Researcher: The target is a DUF4845 domain-containing protein from Chromatiaceae: MLALAAFFVTLLVRMGPSYMTYFQVRSLMDRVIEKPELRGAGTRQVLAAVSRQLYIDGVRTVDKSDFQIKREGNEVFLVLDYQAQEHLGFNVDVLMHFEHRVPFPPRP

The starting design is a 79-residue minibinder: ESPAERFKRYMDILADFLKGFDGVLTYMKEEKDKNGNLVAVTAVFLIGETSIIFYHGDKKKFSKKLVEKLEDMVRKAAQ

Modelled complex:
């Protein structure tokens, strides 16, 4: 039915860019945690590196405030946590909650 | 069928589709009026480390109160 197809195309068009940004930022996180100058660095130094890399990559919808350093037992993680909202029409709204975490310092 | 019932059906179809991508419908809330008519639907999906909250209802966008409630539910589900 055309209405069902239109709904799913709308999902792709409206939500696609948000997911593309999310995957871009996930890749950025992998690059940042592998920098040797950040081994043993404090939270401020790591978040500054993240902020710089976001600028270099041209990411404007995510910033350093969406990241934090969390301790869980003996491990430390760089954690991404942010949201995106879209209006799909048809009285439908969507909230996407994006979360990703990587070990810091990197395991291998 | 009402727009809310159609949206609920679309969410059930989406849930079946997302099973092929390891997506899971984790929460569905139906809101009814005094006469039992379905007027709003909230659906929450988990796909990997992301969650998606769909809302259909008479609100034009997520209110701050609604967003805070939905975020609490997602946060609890992640624990």
């Amino acid at each position: 039915m055309l209405a069902l197809a239109a709904f799913f195309v709308t999902l792709l068009v409206r939500m696609g860019p948000s997911y593309m940004t999310y995957f871009q930022v996930r890749s950025l996180m992998d690059r940042v945690i592998e920098k040797p100058e950040l081994r043993g660095a404090g939270t401020r130094q790591v978040l500054a590196a993240v902020s710089r890399q976001l600028y270099i990559d041209g990411v404007r919808t995510v910033d350093k405030s969406d990241f934090q350093i969390k301790r869980e037992g003996n491990e430390v993680f760089l954690v991404l946590d942010y949201q995106a909202q879209e209006h799909l029409g048809f009285n439908v709204d969507v909230l996407m909650h994006f979360e990703h975490r990587v070990p810091f310092p990197p395991r291998p | 069928e009402s727009p809310a019932e159609r949206f609920k059906r679309y969410m059930d179809i989406l849930a079946d589709f997302l099973k092929g991508f390891d997506g899971v419908l984790t929460y569905m809330k139906e809101e009814k009026d005094k006469n039992g008519n379905l007027v709003a639907v909230t659906a929450v999906f988990l796909i990997g480390e992301t969650s998606i909250i769909f809302y259909h209802g008479d609100k034009k966008k997520f209110s701050k109160k609604l967003v805070e409630k939905l975020e609490d539910m997602v946060r609890k589900a992640a624990q």

Where do they meet?

Modeller: The binder's third strand pairs with the target strand running through D93, L95 and H97. Its first helix lies against target L4, F7, F8 and L11, and its second helix reaches target Q83. Target R26 and H100 lie at one end of the paired strands, and the target's F90–N91 loop at the other. Every structure and binding effect here is computed, not measured. Edits are to the binder, and each design is compared with the parent, the best so far.

Researcher: What do I52F and F62K do to binding?

Modeller: Predicted binding weakens. F52 touches target M15, Y19 and M96, as isoleucine does. K62, however, gives up the phenylalanine's packing on target Q85, D93 and V94, and binder E71 loses its hydrogen bond to target Q83. Losing the ring at 62 may be the cost, though the edits aren't separated.

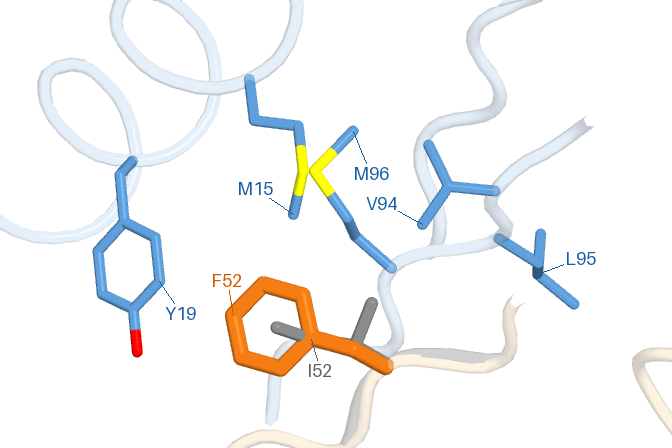
I52F beside target M15, Y19 and M96, with the old side chain gray, the new one orange and target residues blue. In every panel, a dashed line is a polar contact in that particular model; the text goes by what most predictions agree on, which may be fewer bonds.

Researcher: Is a design with F7D and V74A worth synthesizing for tighter binding?

Modeller: Likely so: it is predicted better and becomes the parent. D7 still touches target V92, while A74 drops a marginal contact with target H97. Binder V67 now packs on that histidine and binder E71 hydrogen-bonds to it, although a few contacts elsewhere go. The gain may come from this resettling, and neither edit can take sole credit.

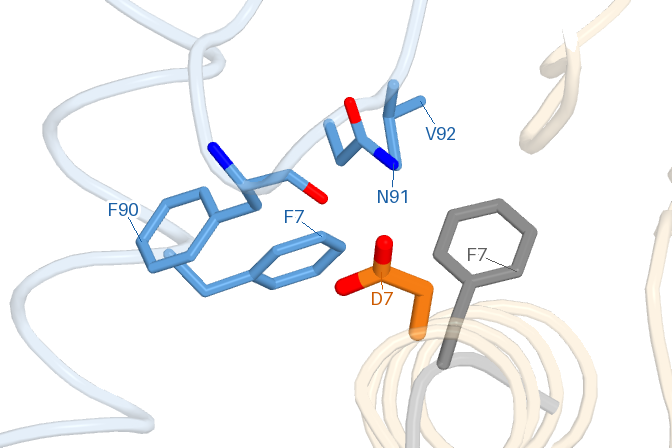
F7D near target F90, N91 and V92.

Researcher: Do Y55L and H56Y make a better binder?

Modeller: No, it is predicted far worse. L55 keeps the backbone hydrogen bond to target D93, and Y56 packs on target N91 and V92 as histidine does. Binder I53 loses its packing on target L95, but the contacts hardly explain so large a drop.

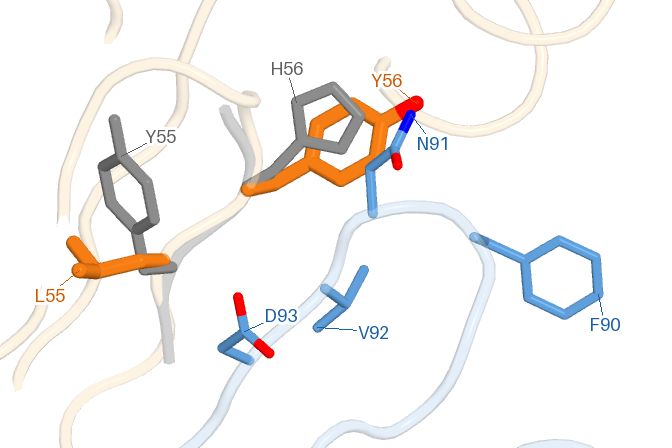
Y55L and H56Y beside target N91, V92 and D93.

Researcher: How would you sort E49L with S51H: stronger, weaker or unchanged?

Modeller: Much weaker in the prediction, with no reliable bound arrangement. In the parent, binder E49 forms a salt bridge with target R26 and hydrogen-bonds to target H100 and the backbone of target E99. Binder S51 pairs with target H97 through its backbone. Leucine cannot supply the salt bridge, and histidine may crowd the paired strands.

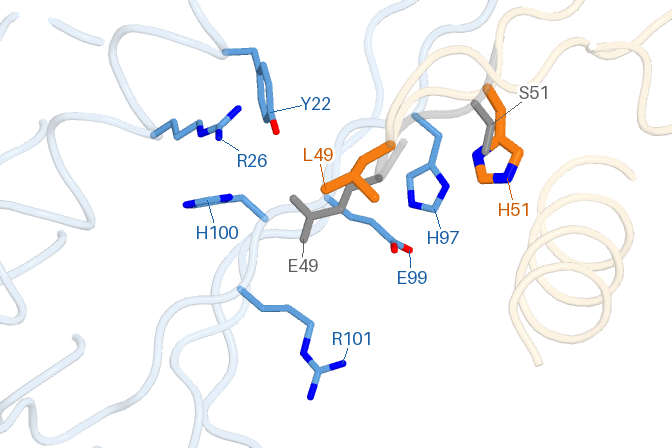
E49L and S51H near target R26, H97 and H100.

Researcher: Do E49R and F54S disrupt association?

Modeller: Yes, severely in the model, which finds no dependable placement. Arginine would bring a positive charge up to target R26. Serine removes the strand 3 ring that fills a hydrophobic patch around target L11 and V94. Either could be enough.

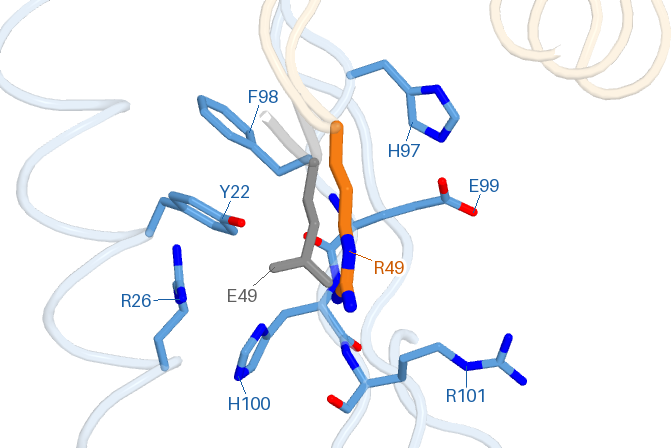
E49R, laid onto the parent's pose, near target R26, E99 and H100.

Researcher: What follows from I13P and E49Q?

Modeller: Predicted binding becomes much weaker. Glutamine is about glutamate's size but uncharged, and it only grazes target R26, H100 and their neighbours. P13 still touches target L4, but proline probably strains helix 1. Binder F54 also loses contact with target M15.

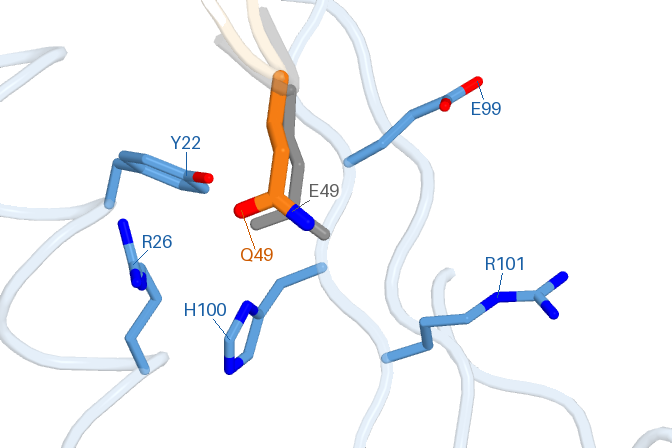
E49Q near target Y22, R26 and H100.

Researcher: Would L25D with H56Y be worth making?

Modeller: No, it is expected to bind worse. Position 25, in strand 1, has no lasting target contact with either residue, and Y56 keeps the packing on target N91 and V92. The contacts leave this unexplained, though H56Y also appears in an earlier design that fares badly.

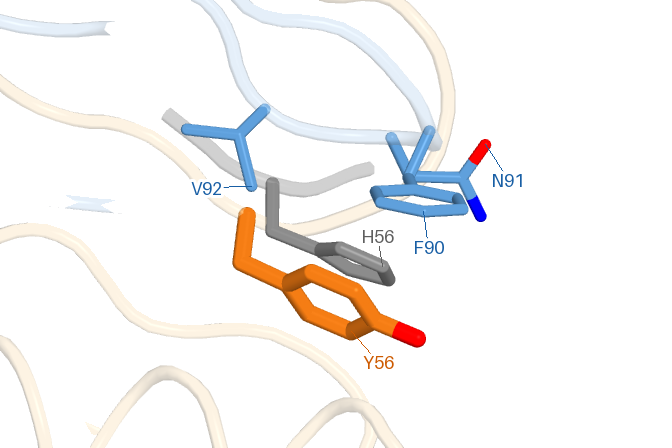
H56Y beside target F90, N91 and V92.

Researcher: Is the design with H56L and G57H the better binder?

Modeller: No, it is predicted far worse, and its position on the target is uncertain. In the parent, binder H56 rests on target N91 and V92, and binder G57 just brushes target N91. Glycine allows backbone angles that histidine disfavors, so the turn after strand 3 may suffer.

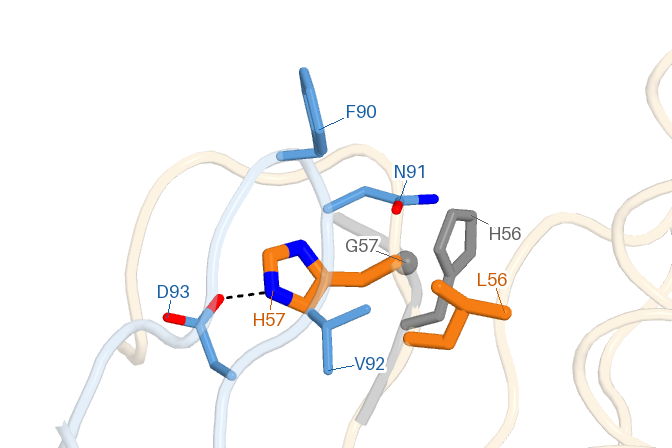
H56L and G57H near target N91, V92 and D93.

Researcher: Which bin takes R6Y with F62Y?

Modeller: Weaker, by a large predicted margin. Y6, in helix 1, loses the arginine's faint contact with target F90. Y62 packs on target L95, as the parent's phenylalanine does. The added hydroxyl may be awkward there, but the contacts say little about why.

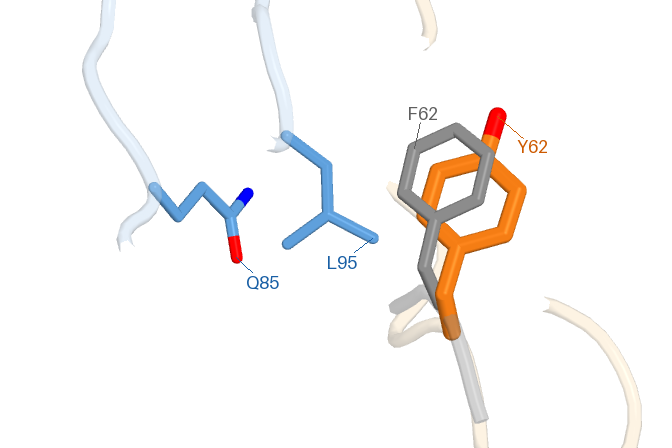
F62Y beside target Q85 and L95.

Researcher: Do L14V and T26S disrupt association?

Modeller: No, predicted association improves, and this becomes the parent, keeping F7D and V74A. Binder L14 only skims target L11, whereas V14 packs on target F7, and binder R6 settles on target F90. The shorter side chain may seat helix 1 better. Position 26, in strand 1, makes no persistent target contact either way, but an indirect contribution remains possible.

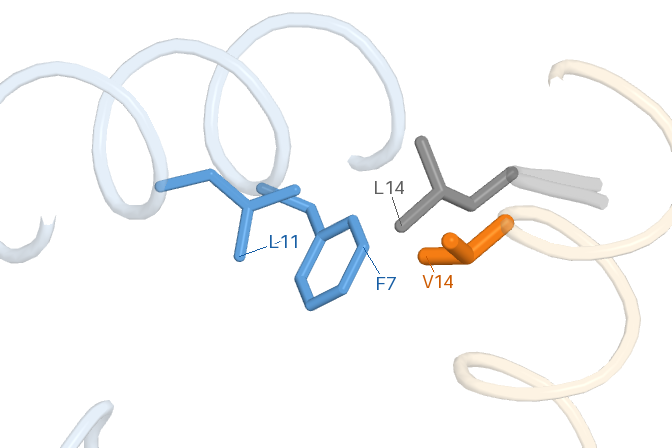
L14V beside target F7 and L11.

Researcher: What consequence do E49F and Y55F have?

Modeller: Computed binding weakens greatly, and no trustworthy complex emerges. F49 cannot reproduce glutamate's charge pairing with target R26. Binder Y55 bonds to target D93 through its backbone, which phenylalanine could also do, so suspicion falls mainly on position 49.

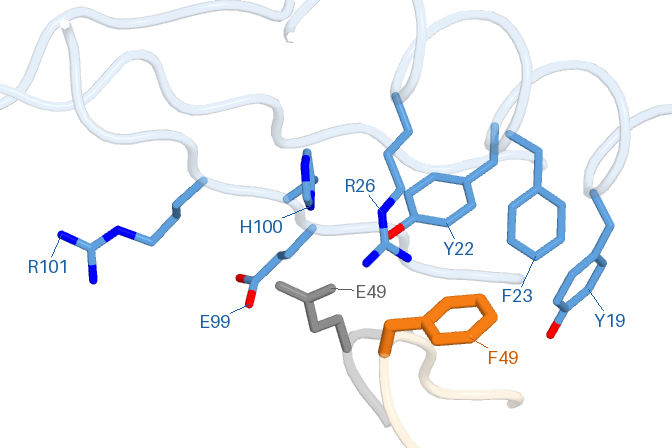
E49F near target Y22, R26 and H100.

Researcher: Should I synthesize Y10H with G57N?

Modeller: No, predicted binding is worse. N57 gains backbone hydrogen bonds with target F90 and N91, and binder Y55 gains a hydrogen bond to target Q85. But binder Y10 packs on both target F7 and F90, while H10 keeps only F7, and binder F54 leaves target V92. The new polar contacts may not repay the lost hydrophobic packing.

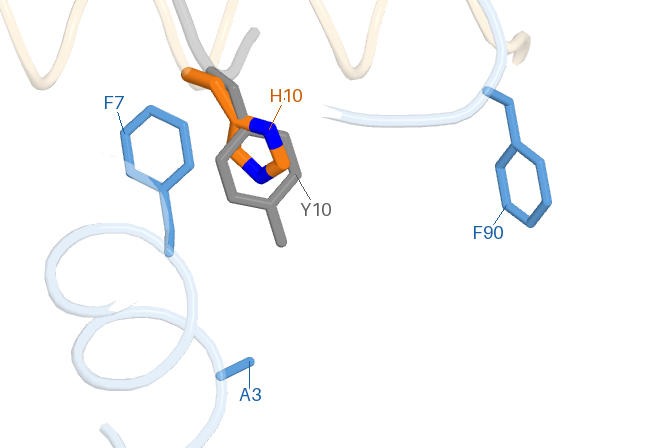
Y10H near target A3, F7 and F90.

Researcher: Do E49Q and F54Y improve on the parent?

Modeller: No, the prediction is far worse. Q49 keeps a hydrogen bond to target H100 but lacks the salt bridge. Y54 retains target V92 and reaches target F7, yet loses target L11, L88 and V94. Its hydroxyl plausibly suits that oily patch poorly.

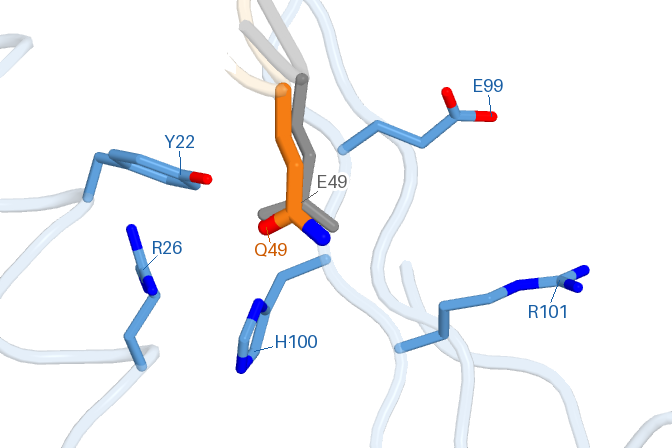
E49Q near target R26, E99 and H100.

Researcher: Where do Y10P and I53Y fall: stronger, weaker or no change?

Modeller: Far weaker as modelled, without a credible bound pose. Proline removes the ring lying on target F7 and F90 and probably distorts helix 1. Binder I53 pairs with target L95 and packs on it, and tyrosine trades its strand-favoring branched shape for a bulky ring.

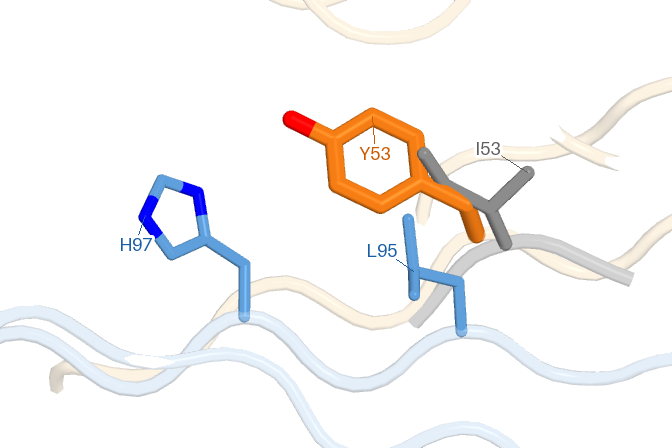
I53Y beside target L95 and H97.

Researcher: Is association disrupted by T50V and H56L?

Modeller: Yes, heavily in the prediction. V50 preserves threonine's packing on target Y19, Y22 and F98, but has no hydroxyl for the hydrogen bond to Y19. L56 shifts from target N91 to V92, while binder D7 and M11 lose that valine. Both edits remove polar groups, and either may matter.

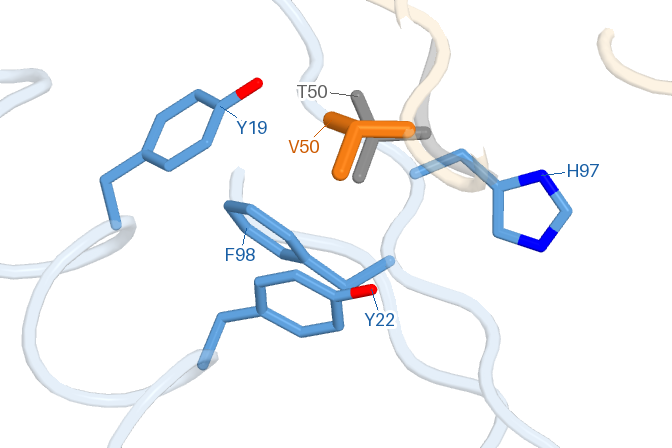
T50V beside target Y19, Y22 and F98.

Researcher: How do F54N and Y55M affect binding?

Modeller: It is predicted to weaken sharply, leaving the docking uncertain. Methionine could keep the backbone bond to target D93, but small, polar asparagine is a poor match for target L11, L88, V92 and V94. That fits the serine and tyrosine designs at 54, though each includes another edit.

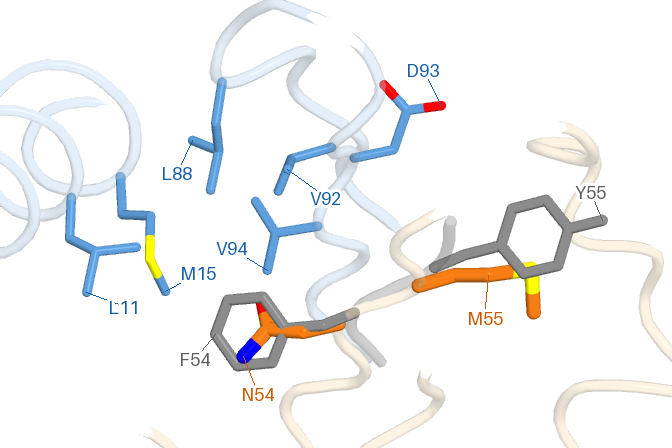
F54N and Y55M near target L11, L88, D93 and V94.

Researcher: Is Y10L with V67I worth making?

Modeller: Probably not; predicted binding is about the same, so the parent stays. L10 still packs on target F7 and F90, suggesting that hydrophobic bulk can serve without a ring. I67, in helix 2, keeps valine's contacts with target L95 and H97. Binder E71 comes near the like-charged target E99, with no clear net cost.

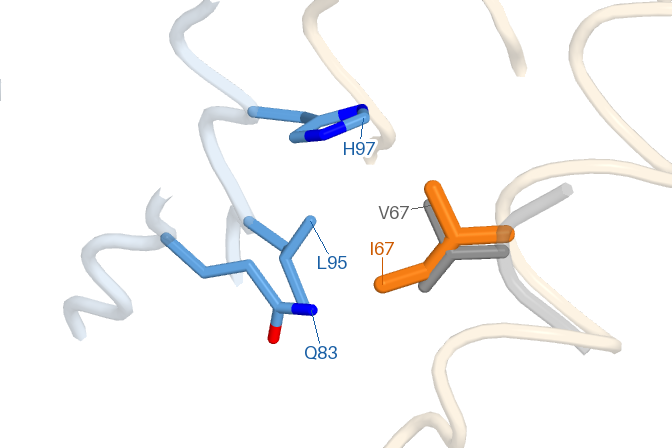
V67I near target Q83, L95 and H97.

Researcher: Do I13N and V14Y give the better binder?

Modeller: No, it is predicted far worse. N13 abandons isoleucine's packing on target L4 and F8. Y14 leaves target F7 and only grazes target V92, while binder R6, D7 and Y10 also lose contacts. A polar residue beside a bulky one probably unseats helix 1.

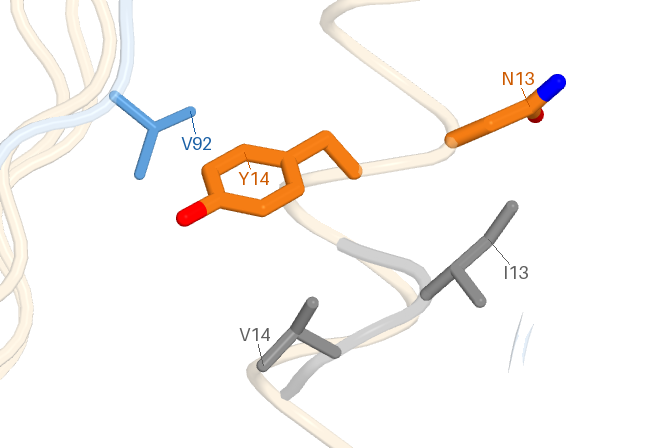
I13N and V14Y near target V92, with the parent laid onto the new pose.

Researcher: Which design is best overall?

Modeller: The one carrying F7D, L14V, T26S and V74A. It is predicted to be far better than the start, with a confidently modelled interface. Its sequence is: ESPAERDKRYMDIVADFLKGFDGVLSYMKEEKDKNGNLVAVTAVFLIGETSIIFYHGDKKKFSKKLVEKLEDMARKAAQ

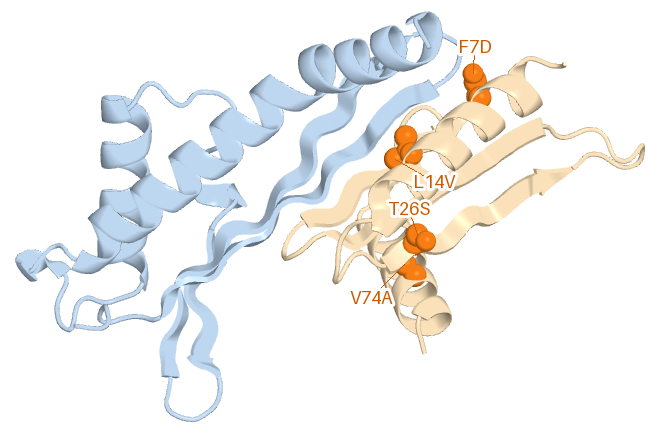
The final complex, with the target pale blue, the binder pale orange and side chains that differ from the start as orange spheres.

Researcher: What does this target want from a binder?

Modeller: The predictions favor a strand paired along target D93 to E99. On the binder, they favor glutamate at 49 for target R26 and H100, threonine at 50 for target Y19, branched hydrophobic residues at 52 and 53, and phenylalanine at 54 for the patch around target L11 and V94. Histidine at 56 and glycine at 57 suit the target's loop, while F62 and V67 cover target L95.

In helix 1, they favor tyrosine or leucine at 10, isoleucine at 13 and compact valine at 14, against target L4, F7, F8 and F90. The final design's D7 also hydrogen-bonds to the backbone of target N91.

They argue against losing the negative charge at 49, polar groups at 54, tyrosine or leucine at 56, lysine or tyrosine at 62, and proline in helix 1. Because every design changes two positions, these preferences are inferences, best supported where they recur, at 49, 54 and 56.